# Reworking a minibinder for ArsR, round by round

The starting design is a helical minibinder of 93 residues that lays its first helix across the bacterial regulatory protein ArsR. Every structure and binding outcome here comes from computation, and none has been measured.

Target sequence: MQMEERLAKIFKALAHPIRVKIVEKLSEGEKCVCELLEFVEYSQPNLSQHLKILKEAGIIEHRKIGQNIHYRIKNDIIKNILFGAKDLILQIHEFERM

Starting binder: GEEEAERKIQDAEYAFIEEYAIIMFHAKKKGKDSSDPEVKEAVRRLTKAIFEEAKELGLSKEAREELGRRIAEDVEDKELLEVVRATIEEVLQ

Folding the sequences together gives this model.
């Protein structure tokens, strides 16, 4: 498909606070589903859907280790995208304080 | 072909493992364990849903039997394994 549609899919996958949190947590290293459940706090009954959205966008991947499913960042470039967005947010706030 | 069937079997198995972990996580938060009837019913419903989806996706009976063997190997809890096995036999009839 067109590059713009592919870019939109990446940003749409990141356009949810829970999914941003998941990606940031996985940037620390590979995690099992149980670790992700504990991190996003029990009250997120749709964790599976959040993981599916991120996986279908190519941001994370999973594998079976023993009798558990583990998730990891598929390509570390996503970390640079999140860092850039955070840096932009900080620049916006600094400008508004002037 | 055989590669597509294997991918579908693996996808179904991984979905089971993931949802099973979610069930057990929530049960633990409520102070429940594998002996609780609600936990057993949740695992039964999950098992049934996995096989219904596998059938809807066109997996042969032989492929669904293989899925059943893999799922049974993924459940270490003996009480829940009995629930899973009974449900698999029911859905494969």
């Amino acid at each position: 498909m067109q590059m713009e549609e592919r870019l939109a899919k990446i940003f749409k996958a990141l356009a949810h606070p829970i999914r941003v949190k998941i990606v940031e947590k996985l940037s620390e290293g590979e995690k099992c589903v149980c670790e992700l459940l504990e991190f996003v706090e029990y009250s997120q009954p749709n964790l599976s859907q959040h993981l599916k959205i991120l996986k279908e966008a190519g941001i994370i991947e999973h594998r079976k280790i023993g009798q558990n499913i583990h998730y990891r960042i598929k390509n570390d470039i996503i970390k640079n995208i999140l860092f850039g967005a955070k840096d932009l947010i900080l620049q916006i706030h600094e400008f508004e304080r002037m | 072909g055989e590669e597509e069937a294997e991918r579908k079997i693996q996808d179904a198995e991984y979905a089971f493992i993931e949802e099973y972990a979610i069930i057990m996580f929530h049960a633990k938060k409520k102070g429940k364990d594998s002996s609780d009837p609600e936990v057993k019913e949740a695992v039964r419903r999950l098992t049934k849903a996995i096989f219904e989806e596998a059938k809807e996706l066109g997996l042969s009976k032989e492929a669904r039997e293989e899925l059943g063997r893999r799922i049974a190997e993924d459940v270490e809890d003996k009480e829940l394994l009995e629930v899973v096995r009974a449900t698999i036999e029911e859905v494969l009839q």

Along helix 1, binder residues E13, Y14 and I17 meet the target's strands around K64 and I69. Binder E18 and E19 hydrogen-bond to target Y71 and S48, respectively. Farther along, binder I22 and F25 rest on target L37, and binder K29 reaches target Y42. From helix 3 and the following loop, binder D74 pairs with target K64, while E73 and E76 meet target Q67.

Each round makes substitutions in the baseline, the best design so far.

## Round 1: Y14N

Binder Y14 lies against target H62, R63, K64 and I69, and Y14N trades its ring for a small amide. This form is predicted to grip the target far less tightly, so the baseline stays. No reliable bound arrangement emerges. Losing the ring's broad surface, with nothing to compensate, may be the cause.

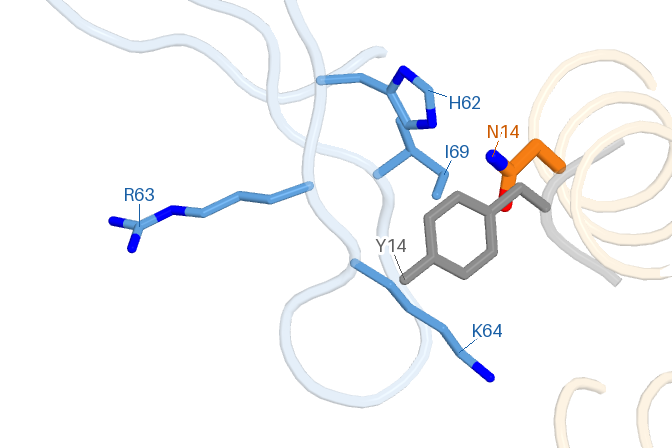
Y14N, with the old side chain in gray, the new one in orange, and target H62, R63, K64 and I69 in blue. The close-ups each come from a single predicted structure, whose polar contacts are dashed; the discussion ignores those that don't recur across predictions.

## Round 2: E19W+I22F

Aromatic rings replace binder E19, which hydrogen-bonds to target S48, and binder I22, which rests on target L37. For this variant, predicted binding deteriorates sharply, and the pair is dropped. The binder can no longer be placed with confidence. Crowding or a lost hydrogen bond could be responsible, but neither substitution is tested alone.

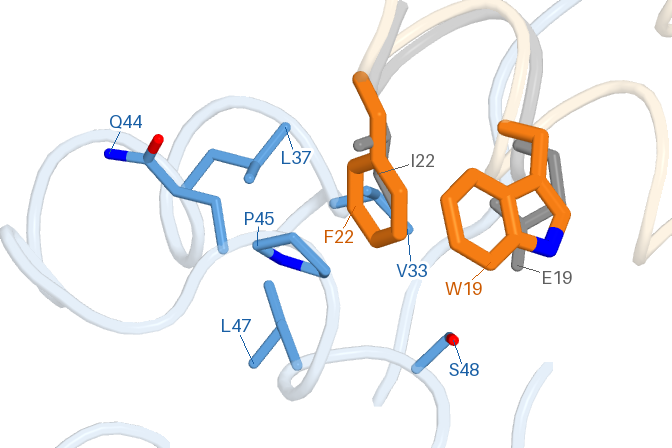
E19W+I22F beside target V33, L37, Q44, P45, L47 and S48.

## Round 3: D11E+I17V

Binder D11, which has no lasting target contact, gains a carbon, while I17, nestled against target K64, N68 and I69, loses one. The computed outcome is positive for binding, and both substitutions enter the baseline.

Binder E11 now forms a salt bridge with target K55, and V17 keeps the isoleucine's partners. Glutamate's longer reach plausibly helps, though the smaller valine may also fit better.

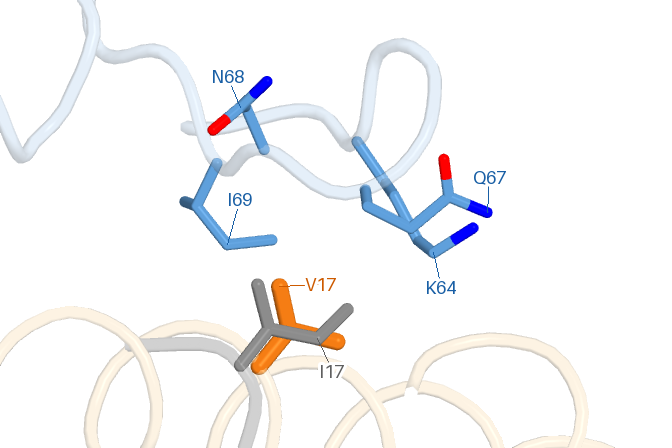
I17V among target K64, Q67, N68 and I69.

## Round 4: E73Q

In the current baseline, E73 on helix 3 only grazes target Q67, and E73Q removes its charge. This form is expected to hold on about as tightly and is not kept. The glutamine makes the same glancing contact, suggesting that charge matters little here.

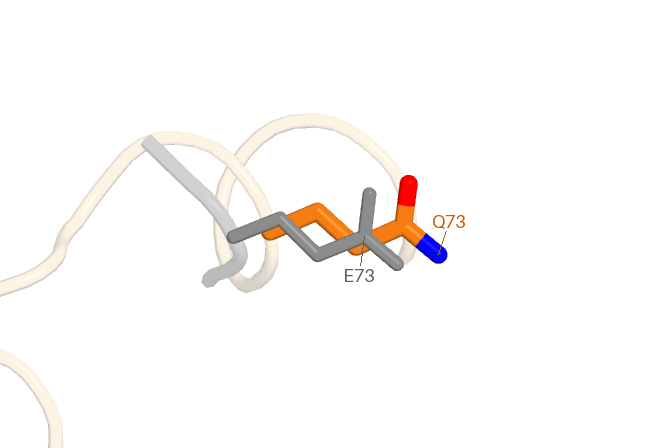
E73Q, with no target residue near enough to draw.

## Round 5: E76K+E82K

Two binder charges are reversed: loop residue E76, which brushes target Q67, and E82 on helix 4, which has no regular target partner. Predicted binding persists essentially unchanged, and so does the baseline. Binder K76 settles against target Q67, while K82 stays out of contact. The closer fit at the loop seems to add little.

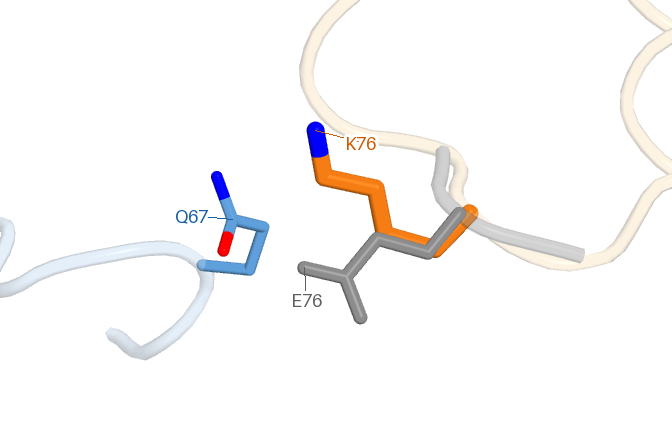
E76K next to target Q67.

## Round 6: E11Y

Tyrosine replaces binder E11, the salt-bridge partner of target K55. Against the baseline, the computed outcome is strongly negative, and E11 stays.

The tyrosine only skims target K52. Binder V17 also loses target N68, and binder E18 loses its contact with target V33 and its hydrogen bond to S48. The ring may shift how the helix sits, which could cost more than the salt bridge alone.

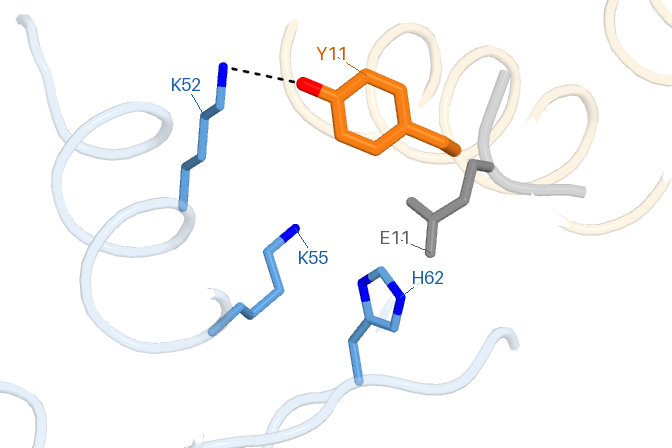
E11Y near target K52, K55 and H62.

## Round 7: E18D

Binder E18 lies against target V33, I69 and Y71 and hydrogen-bonds to S48 and Y71. E18D keeps the charge on a shorter side chain. This form is predicted to grip less tightly and is set aside.

Aspartate retains target I69 and the bond to Y71 but misses V33 and S48, and binder Y14 loses target R63. Spanning this site probably takes the extra carbon.

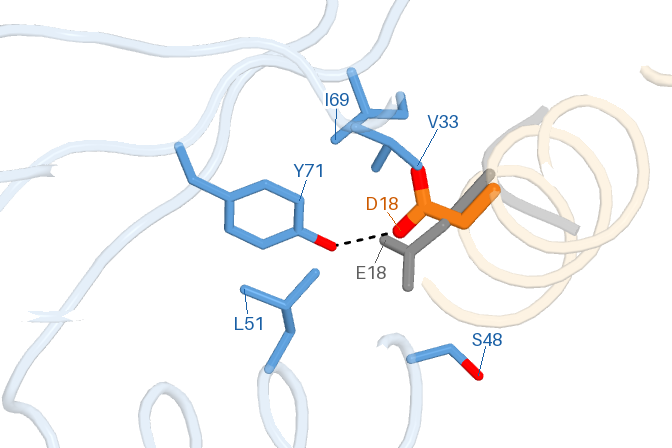
E18D among target V33, S48, L51, I69 and Y71.

## Round 8: Y14D+A21I

Aspartate replaces binder Y14, which covers target H62, R63, K64 and I69, and isoleucine replaces A21, which makes no consistent contact. For this variant, modelled binding improves, and both substitutions carry forward.

Binder D14 hydrogen-bonds to target H62 and still lies against H62, K64 and I69, while binder I21 reaches target V33 and N68. The gain comes even though binder E11 loses its salt bridge to target K55, V17 its contact with N68, and E18 its bond to S48.

A ring at position 14 is evidently dispensable in this setting. Given asparagine's result in round 1, either aspartate suits this basic patch better or the new nonpolar surface at 21 compensates, and both may be true.

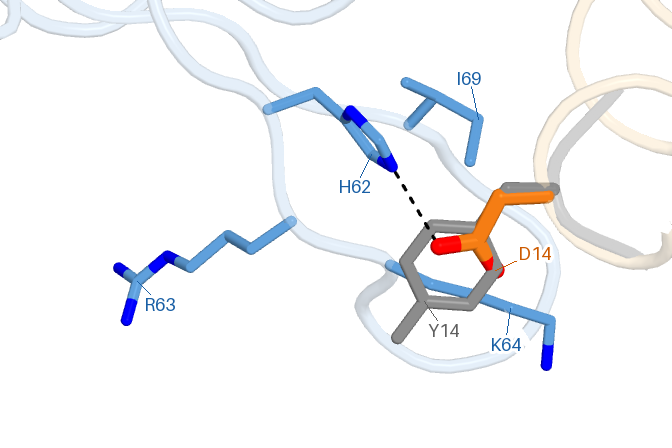
Y14D against target H62, R63, K64 and I69.

## Round 9: G1S

G1S adds a small side chain at the binder's N-terminus, which has no steady hold on the target. The computed outcome is flat, and glycine stays. Serine finds no partner either, and a contact between binder I22 and target V33 disappears at no evident cost.

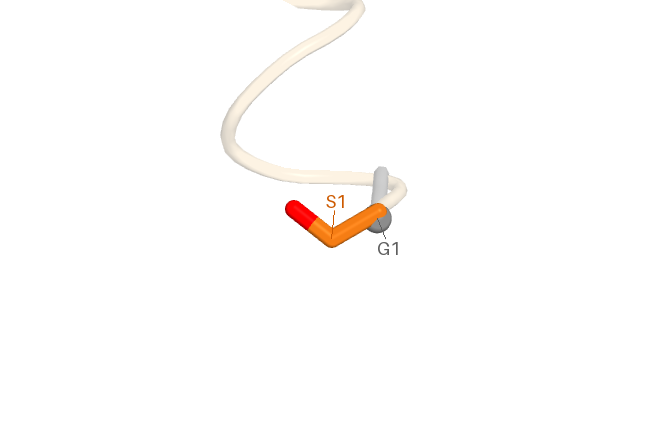
G1S, with no target residue within drawing distance.

## Round 10: E76S

Binder E76 now leans on target Q67 and hydrogen-bonds to it. Shortened to serine, it gives a form predicted to grip about as tightly, so the baseline stands. S76 hardly reaches target Q67, and binder I22 again loses target V33. The loop's hydrogen bond appears to be worth little, perhaps because water can replace it.

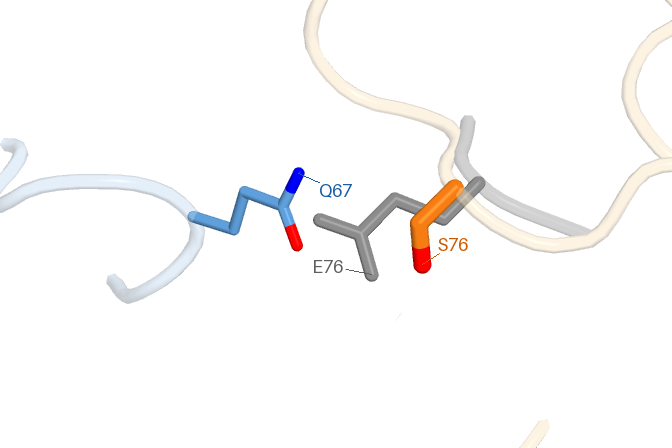
E76S beside target Q67.

## Round 11: E18R+E19W

Arginine replaces binder E18, which contacts target V33, I69 and Y71 and hydrogen-bonds to Y71. Tryptophan replaces binder E19, the partner of target S48. Predicted binding deteriorates severely, and neither is kept.

No dependable placement of the binder emerges. Two large side chains may overfill this stretch. E19W also features in round 2, which makes it a suspect without isolating its effect.

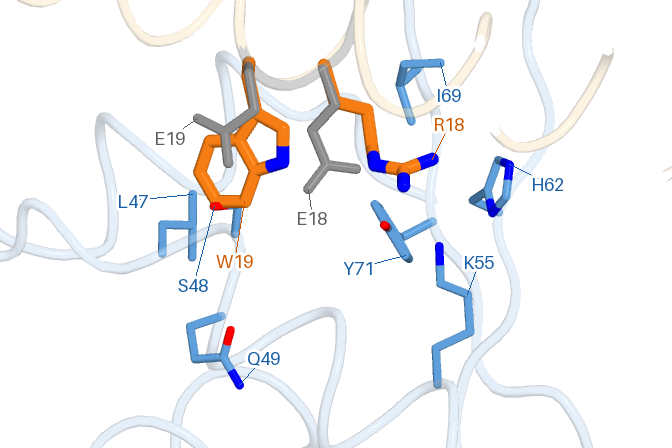
E18R+E19W laid onto the earlier design's pose, near target L47, S48, Q49, K55, H62, I69 and Y71.

## Round 12: E18V+F25I

Binder E18, hydrogen-bonded to target Y71, becomes valine, and binder F25, resting on target L37 and E38, becomes isoleucine. The computed outcome is heavily negative, leaving the baseline in place.

V18 touches target V33 and S48, but its side chain cannot hydrogen-bond, and I25 scarcely meets target L37. Binder D14 and V17 both lose target K64, and binder I22 loses V33. Together, the two shorter, branched side chains seem to loosen much of the helix.

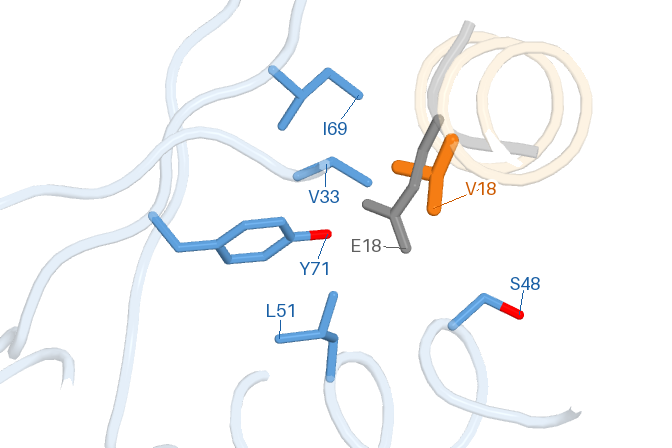
E18V among target V33, S48, L51, I69 and Y71.

## Round 13: E18K+D74N

This pair reverses the charge of binder E18, beside target V33, I69 and Y71, and neutralizes binder D74, which forms a salt bridge with target K64. The resulting form is expected to grip less tightly and is discarded.

K18 hydrogen-bonds to target S48 but gives up the glutamate's contacts. N74 keeps a hydrogen bond to target K64, and binder E73 gains a backbone hydrogen bond to target Q67. These bonds apparently cannot make up for the lost packing and charge pairing.

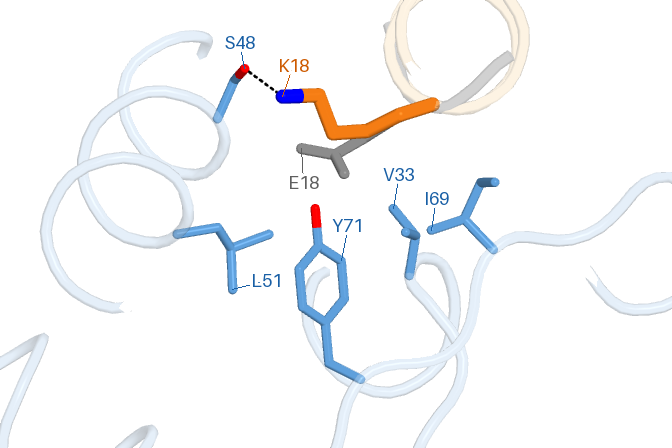
E18K with target V33, S48, L51, I69 and Y71.

## Round 14: E18Q

Binder E18, lying against target V33, I69 and Y71 and bonded to Y71, becomes a neutral amide of the same length. For the E18Q variant, predicted binding improves, making it the new baseline.

Q18 hydrogen-bonds to both target S48 and Y71 and stays against V33 and Y71, though it leaves I69. Glutamine can donate as well as accept hydrogen bonds, and it is probably easier to bury than a charge in this partly nonpolar site. That reading also fits the poorer results of variants with shorter or positively charged side chains here.

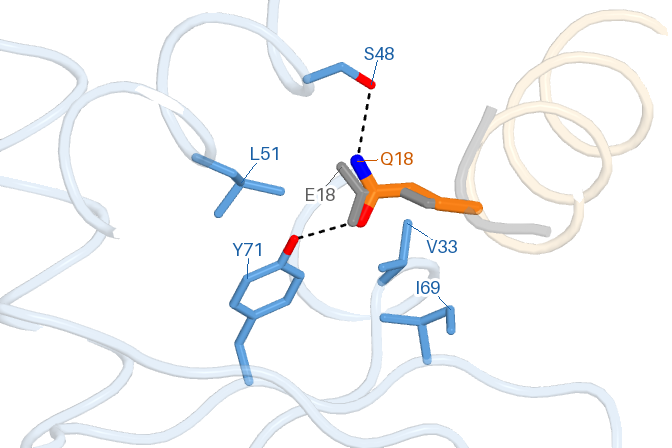
E18Q among target V33, S48, L51, I69 and Y71.

## Round 15: Q10R+E76K

Positive charges replace binder Q10, which grazes target K64, and binder E76, which hydrogen-bonds to target Q67. The computed outcome is flat, and the pair is not adopted. R10 makes no lasting contact, while K76 rests on target Q67 without the hydrogen bond. Both positions look peripheral.

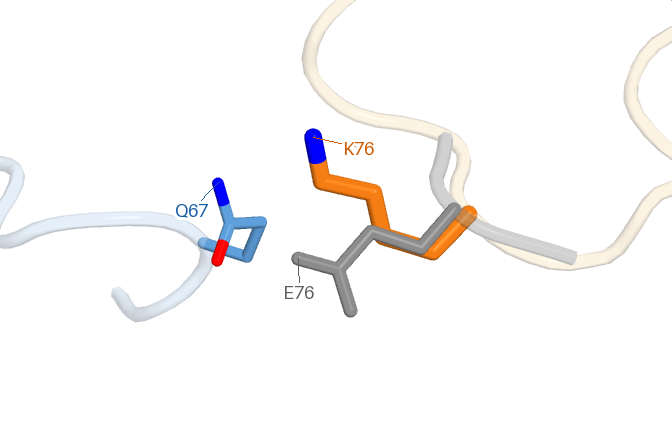
E76K alongside target Q67.

## Round 16: G1S+E76K

Serine replaces the binder's unengaged G1, and lysine again replaces E76, the partner of target Q67. This form is predicted to hold about as tightly, so the baseline remains. S1 stays free of the target and K76 leans on Q67, in keeping with the tolerance both positions have shown.

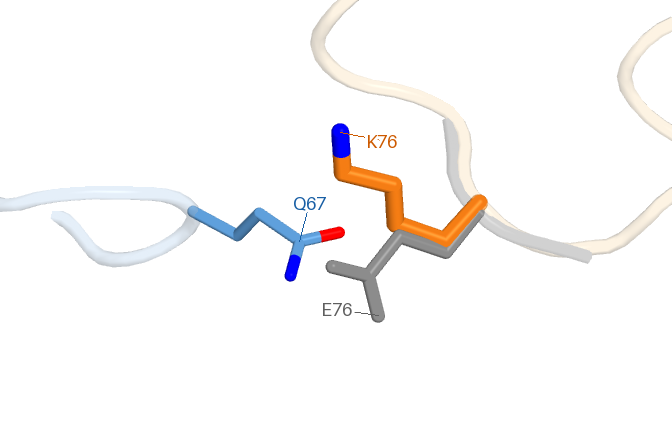
E76K and the neighboring target Q67.

## Round 17: F25Y+D74I

Binder F25, on target L37 and E38, gains a hydroxyl, and binder D74, paired with target K64, becomes nonpolar. Modelled binding deteriorates, and both substitutions are dropped.

Y25 keeps the ring's partners, but I74 only brushes target Q67, and binder I21 loses target V33. The missing salt bridge is a likely cause, although the hydroxyl cannot be ruled out.

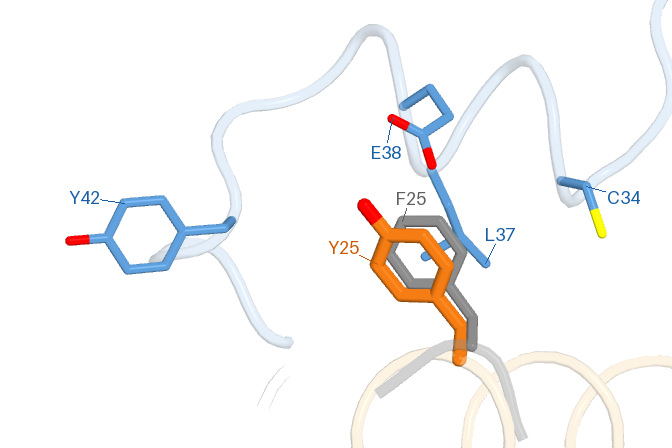
F25Y near target C34, L37, E38 and Y42.

## Round 18: E19D+E76Q

Binder E19, hydrogen-bonded to target S48, is shortened, and binder E76, hydrogen-bonded to target Q67, loses its charge. The computed outcome is strongly negative, and the baseline holds.

D19 still bonds to target S48, while Q76 makes only slight contact with Q67. These contacts do not explain so large a drop. Since position 76 tolerates lysine and serine, the shorter side chain at 19 is the likelier cause.

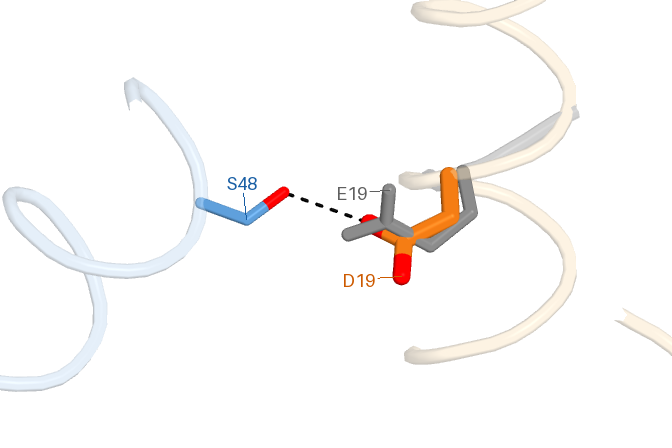
E19D beside target S48.

## The final design and what ArsR wants

The best design carries D11E+Y14D+I17V+E18Q+A21I. It is predicted to bind far better than the starting design, and its interface is modelled with confidence.

Final binder: GEEEAERKIQEAEDAFVQEYIIIMFHAKKKGKDSSDPEVKEAVRRLTKAIFEEAKELGLSKEAREELGRRIAEDVEDKELLEVVRATIEEVLQ

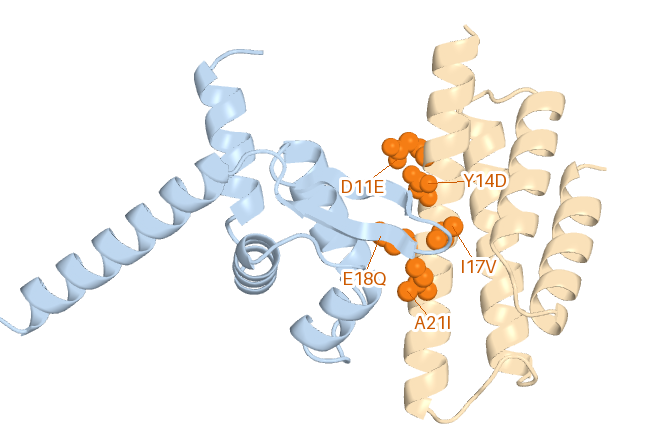
The final complex, with the target in pale blue, the binder in pale orange and side chains that differ from the start as orange spheres.

The predictions favor a helix that mixes well-placed polar groups with nonpolar packing. The clearest preference is for glutamine at binder position 18, which is uncharged and long enough to link target S48 and Y71. Beside it, the favored designs keep glutamate at 19, also bonded to target S48.

Against the target's strands, the predictions favor binder D14 bonded to target H62, together with binder I21 on target V33 and N68. A compact V17 fits against target K64, N68 and I69. It arrives with E11, whose salt bridge is absent from the final interface, and in neither pair can the credit be divided. Binder I22 and F25 cover target L37 with nonpolar surface, while the acidic binder residues E13 and D74 pair with target K64.

The predictions argue against tyrosine at binder position 11, asparagine alone at 14 and aspartate at 18. With less certainty, because the substitutions come in pairs, they also disfavor valine or a positive charge at 18, tryptophan or aspartate at 19, phenylalanine at 22, isoleucine at 25 and loss of the acid at 74. The substitutions tried at binder positions 1, 10, 73 and 82, and lysine or serine at 76, leave predicted binding much the same.